Scientist: The target is a bacterial acylphosphatase: MIKAMHFLITGLVQGVGFRYATREKAQQLGICGWVKNRADGRVELWAEGNAVALDQLTIWLQQGPPAARVDHVTIERADIKQYTEFQIKELT

The starting nanobody, numbered sequentially along its chain, is: QVQLVESGGGMVQPGGSLRLSCAASGFTFSSYAMSWVRRAPGKGPEWVSYIDYKNGEQIYADSVKGRFTISRDNAKNTLYLQMNSLKPEDTALYYCARRGDDGSSNGFYWGQGTQVTVSS

The two are predicted to dock like this:
Amino acid sequence: MIKAMHFLITGLVQGVGFRYATREKAQQLGICGWVKNRADGRVELWAEGNAVALDQLTIWLQQGPPAARVDHVTIERADIKQYTEFQIKELT
Amino acid sequence: QVQLVESGGGMVQPGGSLRLSCAASGFTFSSYAMSWVRRAPGKGPEWVSYIDYKNGEQIYADSVKGRFTISRDNAKNTLYLQMNSLKPEDTALYYCARRGDDGSSNGFYWGQGTQVTVSS
Repeated sequence: MIKAMHFLITGLVQGVGFRYATREKAQQLGICGWVKNRADGRVELWAEGNAVALDQLTIWLQQGPPAARVDHVTIERADIKQYTEFQIKELT
Repeated sequence: QVQLVESGGGMVQPGGSLRLSCAASGFTFSSYAMSWVRRAPGKGPEWVSYIDYKNGEQIYADSVKGRFTISRDNAKNTLYLQMNSLKPEDTALYYCARRGDDGSSNGFYWGQGTQVTVSS
């Protein structure tokens, strides 16, 4: 069963390859959704996948890529949007 | 307050077996899926195994399939990991974990961990 989760990642998480590493990990796990930088310095993530895939992603996010320092991961259940790929979102 | 206490670790030779236990309290254990996660020296956390609470579905990382068995006893609020055919690569601090998806957690609840060391 596919579930949706919404994440906010706090710490030294921008400018360290976080979004690209997250997309790579999500693709490995078959997770769809998106990741973006926020103006407040956090990384925001939407992930849709089965329970095991989401758990694996959540565990990875506790550390992120080597250059990051993850201080806090906030997670909330979300209503599925049926994304078909995982994208890095940009503000335009 | 969610509390998870792992035990049963130790030192074994390659090919040996260990059974890990995790005592859970402070939440309705039977309403949560549970996982085992390990952290090898110098590495980030690695998911090992998962057991669902509704249908009891058991899922394993490829690296442990056929060697490890996750189980639970809801009457005792206890999670187990039977580890057979242990390899040096299984050396790690093993954590019992519950997802924190209620908006008040840092992603997962887990305990202090129990050390498993596989060496000749």

All structures and outcomes here come from computation rather than experiment.

The first mutant changes the binder's Y to V at position 50, in CDR2, and N to M at position 106, in CDR3. What happens?

Colleague: It is expected to be a much weaker binder. Y50 rests against target V52, while N106 lies against target H72 and hydrogen-bonds to it. Valine has less reach than tyrosine, and methionine lacks asparagine's polar amide. The mutant has no reliable predicted pose, and either replacement could be responsible, so the starting sequence remains the working design.

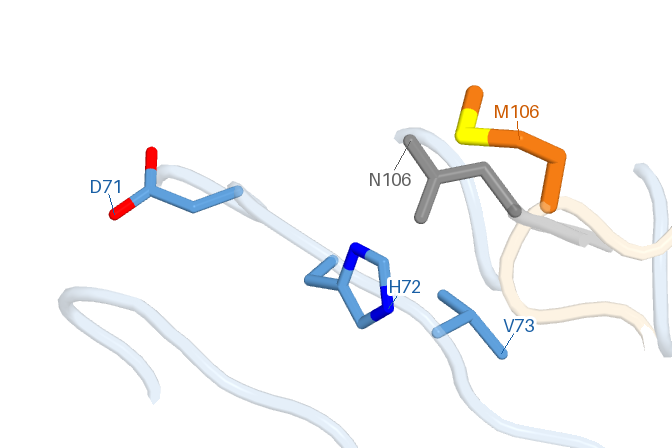
N to M at binder position 106, with the old side chain gray, the new one orange, and target D71, H72 and V73 blue. These views use one predicted model apiece and draw its polar contacts as dashes; the text goes by what most predictions agree on, which may be fewer bonds.

Scientist: What about A to D at position 33, in CDR1, with S to G at position 105, in CDR3?

Colleague: That pair is expected to give a stronger binder, and it becomes the working design. A33 has no steady partner, whereas D33 forms a salt bridge with target K3, as binder D52 now does too. S105 only grazes target H72, V73 and T74, but G105 makes a backbone-to-backbone hydrogen bond with V73, perhaps because glycine lets the loop bend closer to that strand.

Elsewhere, binder S31 gains a backbone hydrogen bond to target R77, and binder D101 settles against target I75. Binder V37, W47 and R99 lose contacts with target I59, Q56 and A51, respectively. Neither replacement can be credited alone.

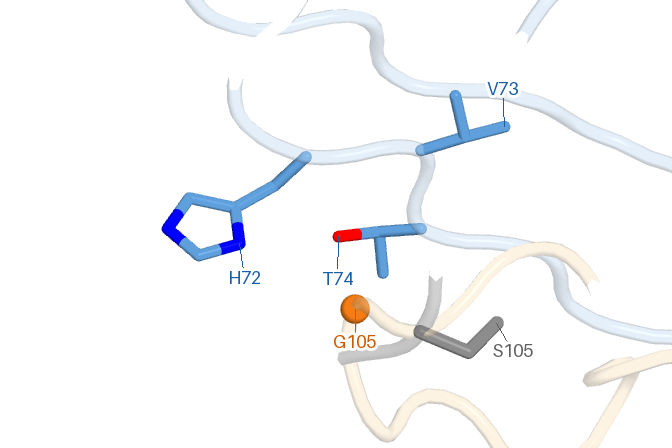
S to G at binder position 105 near target H72, V73 and T74, with the old binder laid onto the new pose.

Scientist: From there, how does R to V at position 99, in CDR3, fare?

Colleague: A much weaker binder is expected. R99 lies against target M5 and forms a salt bridge with target D55, on a helix. Valine is short and uncharged, so it probably supplies neither interaction.

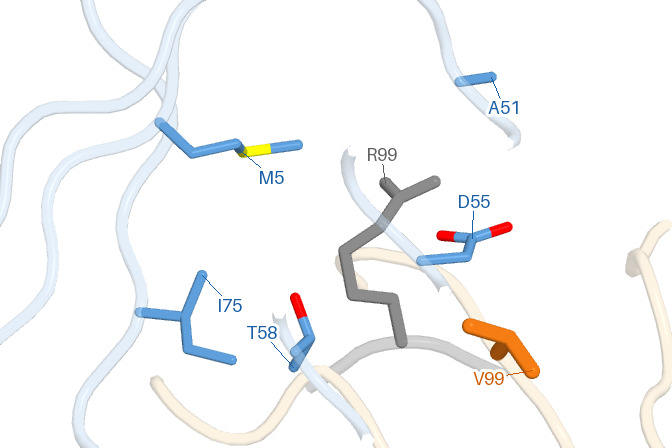
R to V at binder position 99, with target M5, A51, D55, T58 and I75.

Scientist: And G to R at position 107, further along that loop?

Colleague: This mutant is predicted to bind far more weakly. G107 lightly touches target T58, Q62, V73 and I75, where helix and strand meet. Arginine may be too large for that space, though there is no dependable model of the mutant complex to confirm it.

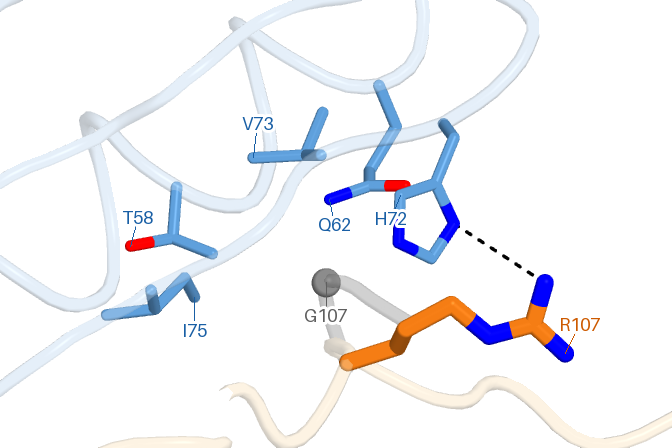
G to R at binder position 107, with target T58, Q62, H72, V73 and I75.

Scientist: Suppose D to S at position 52, in CDR2, comes with G to L at position 107.

Colleague: The expectation is a much weaker binder. Serine removes the charge that pairs binder D52 with target K3, and leucine, like arginine, adds bulk where glycine has none. Lost attraction, crowding or both could explain it.

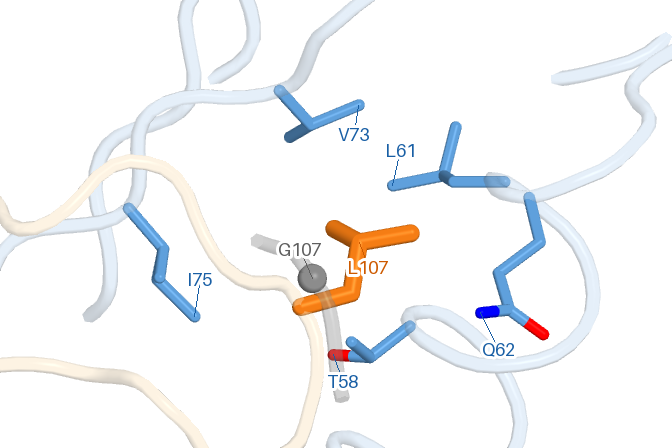
G to L at binder position 107, with target T58, L61, Q62, V73 and I75.

Scientist: What does D to V at position 102, in CDR3, do?

Colleague: It is expected to make a far weaker binder. D102 only brushes target I75, so its direct contacts don't explain so large a loss. Aspartate might support a loop shape that branched, nonpolar valine disfavors.

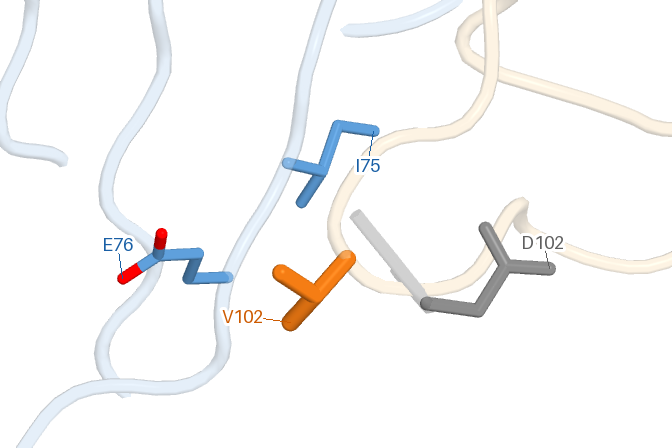
D to V at binder position 102, with target I75 and E76.

Scientist: How about G to W at position 105?

Colleague: Predicted binding is much weaker. G105 pairs its backbone with that of target V73. Tryptophan keeps the same backbone groups, but its large ring and narrower range of backbone angles may prevent that close approach.

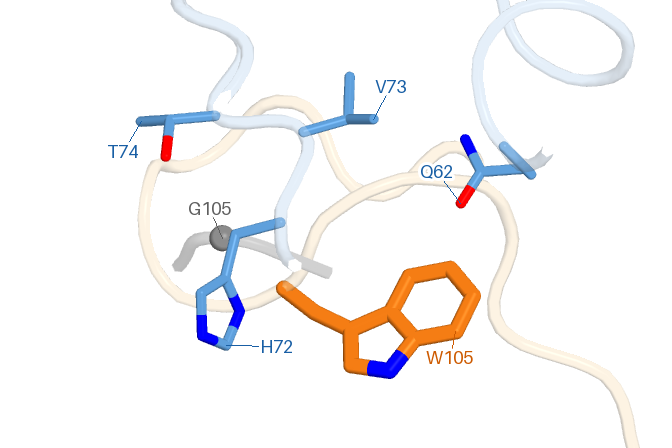
G to W at binder position 105, laid onto the earlier design's pose, with target Q62, H72, V73 and T74.

Scientist: Take K to E at position 54, in CDR2, together with D to E at position 102.

Colleague: That is expected to be a much weaker binder. K54 has no steady contact with the target, and D102 only skims target I75, so the contacts offer little explanation. One replacement reverses a charge and the other lengthens an acidic side chain, and their effects can't be separated here.

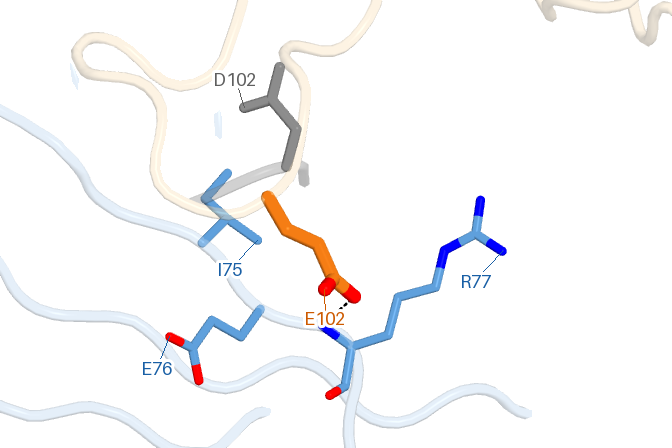
D to E at binder position 102, with target I75, E76 and R77.

Scientist: What comes of R to S at position 99?

Colleague: A far weaker binder is expected, as with valine. Serine is polar, but it lacks arginine's charge for target D55 and its long stem for target M5. Both results suggest that this position needs length, positive charge or both.

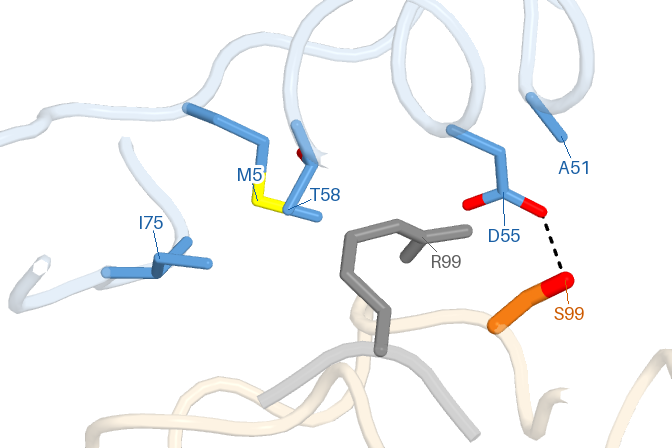
R to S at binder position 99, with target M5, A51, D55, T58 and I75.

Scientist: And Y to W at position 53, in CDR2?

Colleague: It is expected to be a comparable binder, so the working design keeps tyrosine. Y53 hydrogen-bonds to target R77, while W53 merely grazes that residue. The bond apparently contributes little, or the larger ring makes up for it.

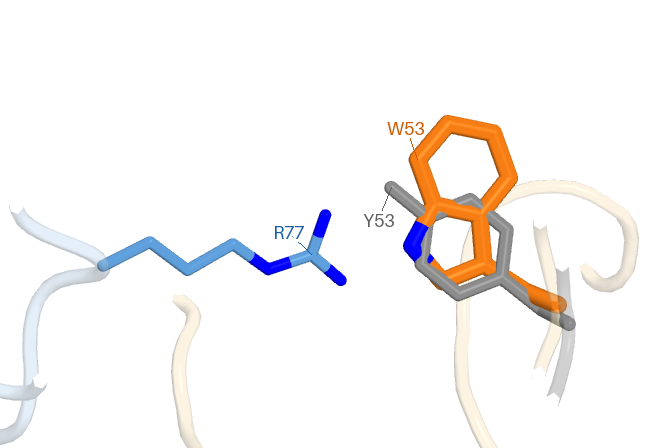
Y to W at binder position 53, with target R77.

Scientist: Within CDR3, what if G to K at position 100 accompanies D to E at position 102?

Colleague: The result is expected to be a weaker binder. Both original residues touch target I75 only lightly, and the mutant can't be placed on the target with confidence. Longer side chains might disturb the loop, but the contacts don't identify a cause.

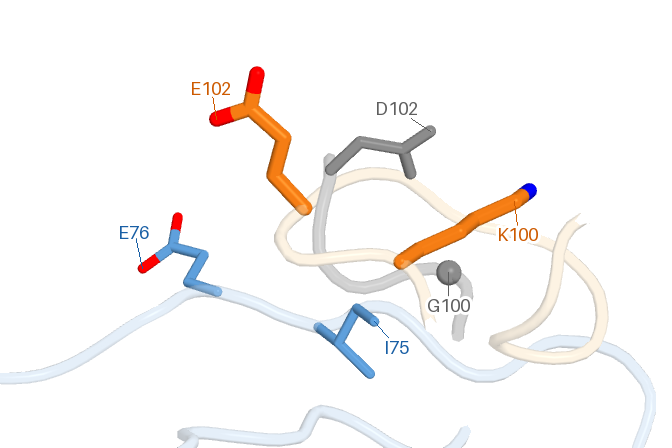
G to K at binder position 100 and D to E at position 102, with target I75 and E76.

Scientist: Consider Y to N at position 53 with F to R at position 108, in CDR3.

Colleague: Much weaker binding is predicted. In the working design, Y53 hydrogen-bonds to target R77, and F108 sits against D55, T58 and I59 on the target helix. Burying arginine's charge beside isoleucine could be costly even with an aspartate nearby, although this pair doesn't isolate either replacement.

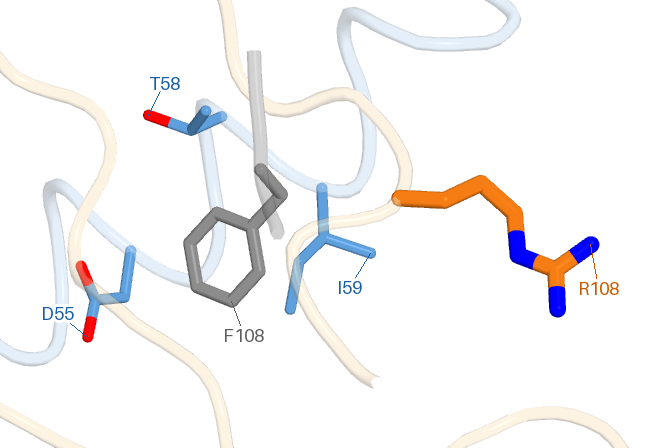
F to R at binder position 108, laid onto the earlier design's pose, with target D55, T58 and I59.

Scientist: How does Y to T at position 32, in CDR1, do alongside G to R at position 107?

Colleague: It is expected to be a far weaker binder. Y32 has only a glancing contact with target R77, and G107 sits between the target's helix and strand. Arginine at 107 is already very damaging alone, so this says little about threonine.

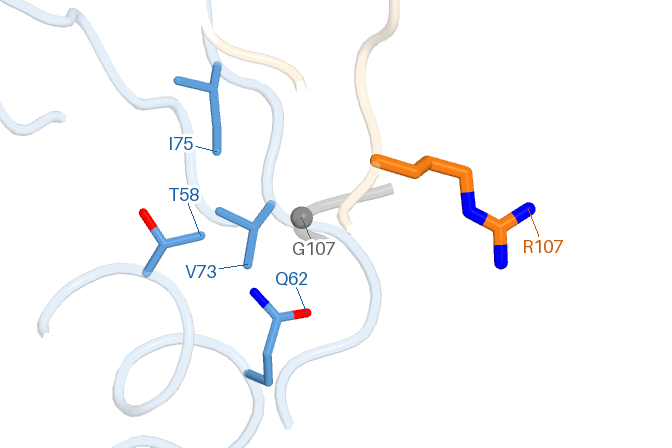
G to R at binder position 107, laid onto the earlier design's pose, with target T58, Q62, V73 and I75.

Scientist: What about G to L at position 100?

Colleague: A much weaker binder is expected. G100 scarcely touches target I75, so there is little direct contact to lose. The mutant with lysine here also suffers, which fits the idea that the loop needs glycine's small size or flexibility.

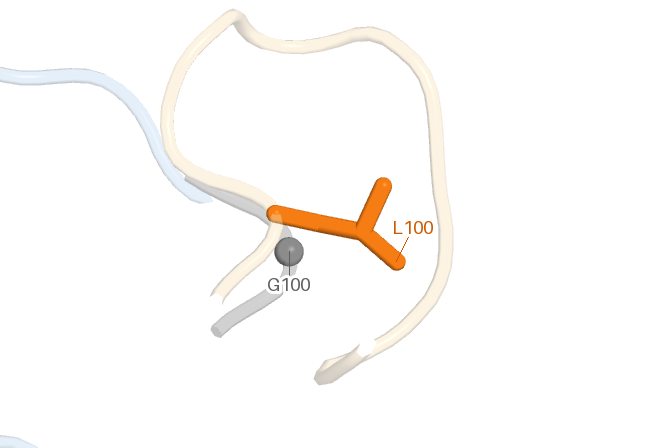
G to L at binder position 100, with no target residue close enough to be drawn.

Scientist: And F to L at position 108?

Colleague: This one is expected to be a much stronger binder, and it becomes the working design. F108 contacts target D55, T58 and I59, while L108 keeps T58 and I59 and trades D55 for Q62. In the binder's framework, V37 regains target I59, P45 meets target Q63, and the backbone of G44 hydrogen-bonds to that same glutamine. A smaller side chain that is still hydrophobic may let the helix settle closer.

The predicted gain comes even though binder D33 and D52 lose their salt bridges with target K3, and binder S31 loses its bond to target R77.

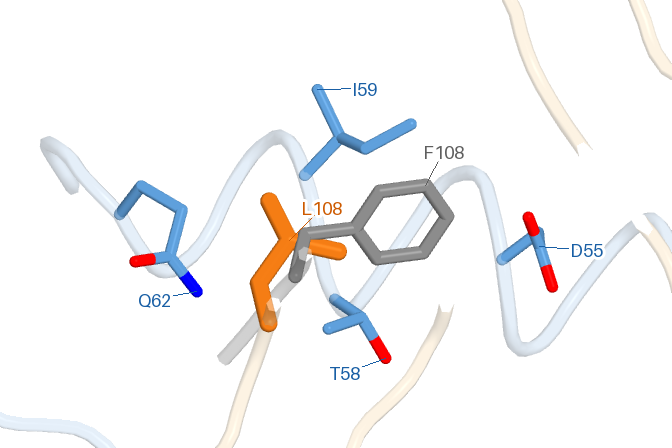
F to L at binder position 108, with target D55, T58, I59 and Q62.

Scientist: On that background, what does Y to N at position 53 do?

Colleague: It is expected to give a stronger binder, and it is carried forward. Neither Y53 nor N53 now has a steady target contact, so direct contacts don't explain the gain. Binder R99 recovers its hydrogen bond to the backbone of target A51, suggesting an indirect adjustment. This also points to arginine at 108 as the trouble in the earlier pair, though the backgrounds differ.

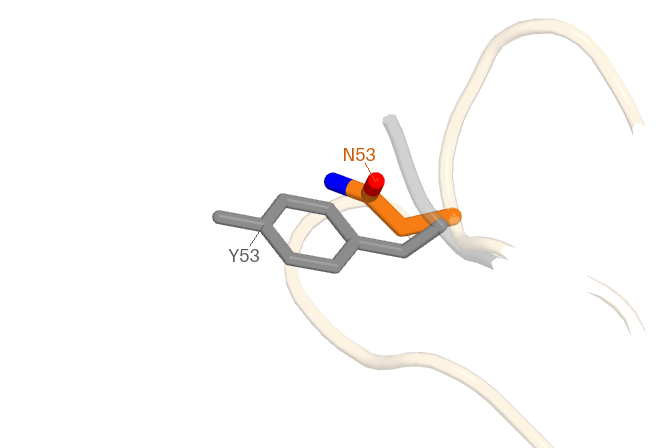
Y to N at binder position 53, with no target residue close enough to be drawn.

Scientist: Which design is best overall?

Colleague: The one combining A to D at position 33, Y to N at position 53, S to G at position 105 and F to L at position 108. It is expected to be a much stronger binder than the start, and its interface is predicted with confidence: QVQLVESGGGMVQPGGSLRLSCAASGFTFSSYDMSWVRRAPGKGPEWVSYIDNKNGEQIYADSVKGRFTISRDNAKNTLYLQMNSLKPEDTALYYCARRGDDGSGNGLYWGQGTQVTVSS

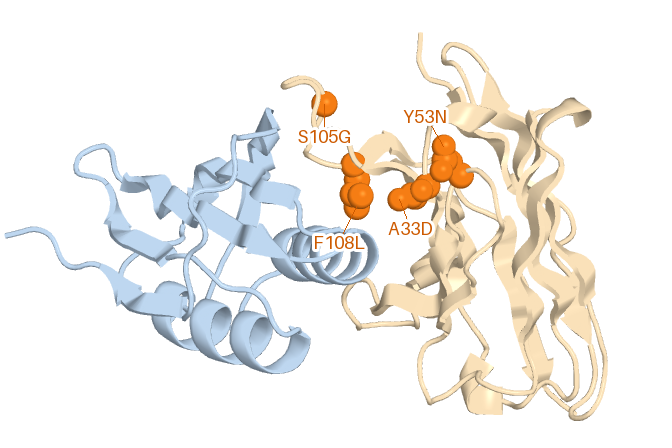
The whole final complex, with the target pale blue, the binder pale orange, and side chains that differ from the start as orange spheres.

Scientist: So what does this target want from a binder?

Colleague: The predictions favor hydrophobic and aromatic cover for the target helix around V52, I59 and Q62. The binder provides it through V37, P45, W47, Y50, its own I59, L108 and W110, with leucine preferred over phenylalanine at 108. They also favor complementary charges, with binder R99 reaching target D55 and binder D101 pairing with target R77.

Along the target strand, binder G103 and G107 make backbone hydrogen bonds with I75 and V73, respectively. Binder G105 bonds to target H72, and the polar N106 links target H72, V73 and Q62.

The predictions argue against short, neutral side chains at binder position 99, bulk in place of the glycines at 100, 105 and 107, valine at 102, and probably positive charge at 108. Helix packing and an undisturbed CDR3 appear to matter more than salt bridges to target K3.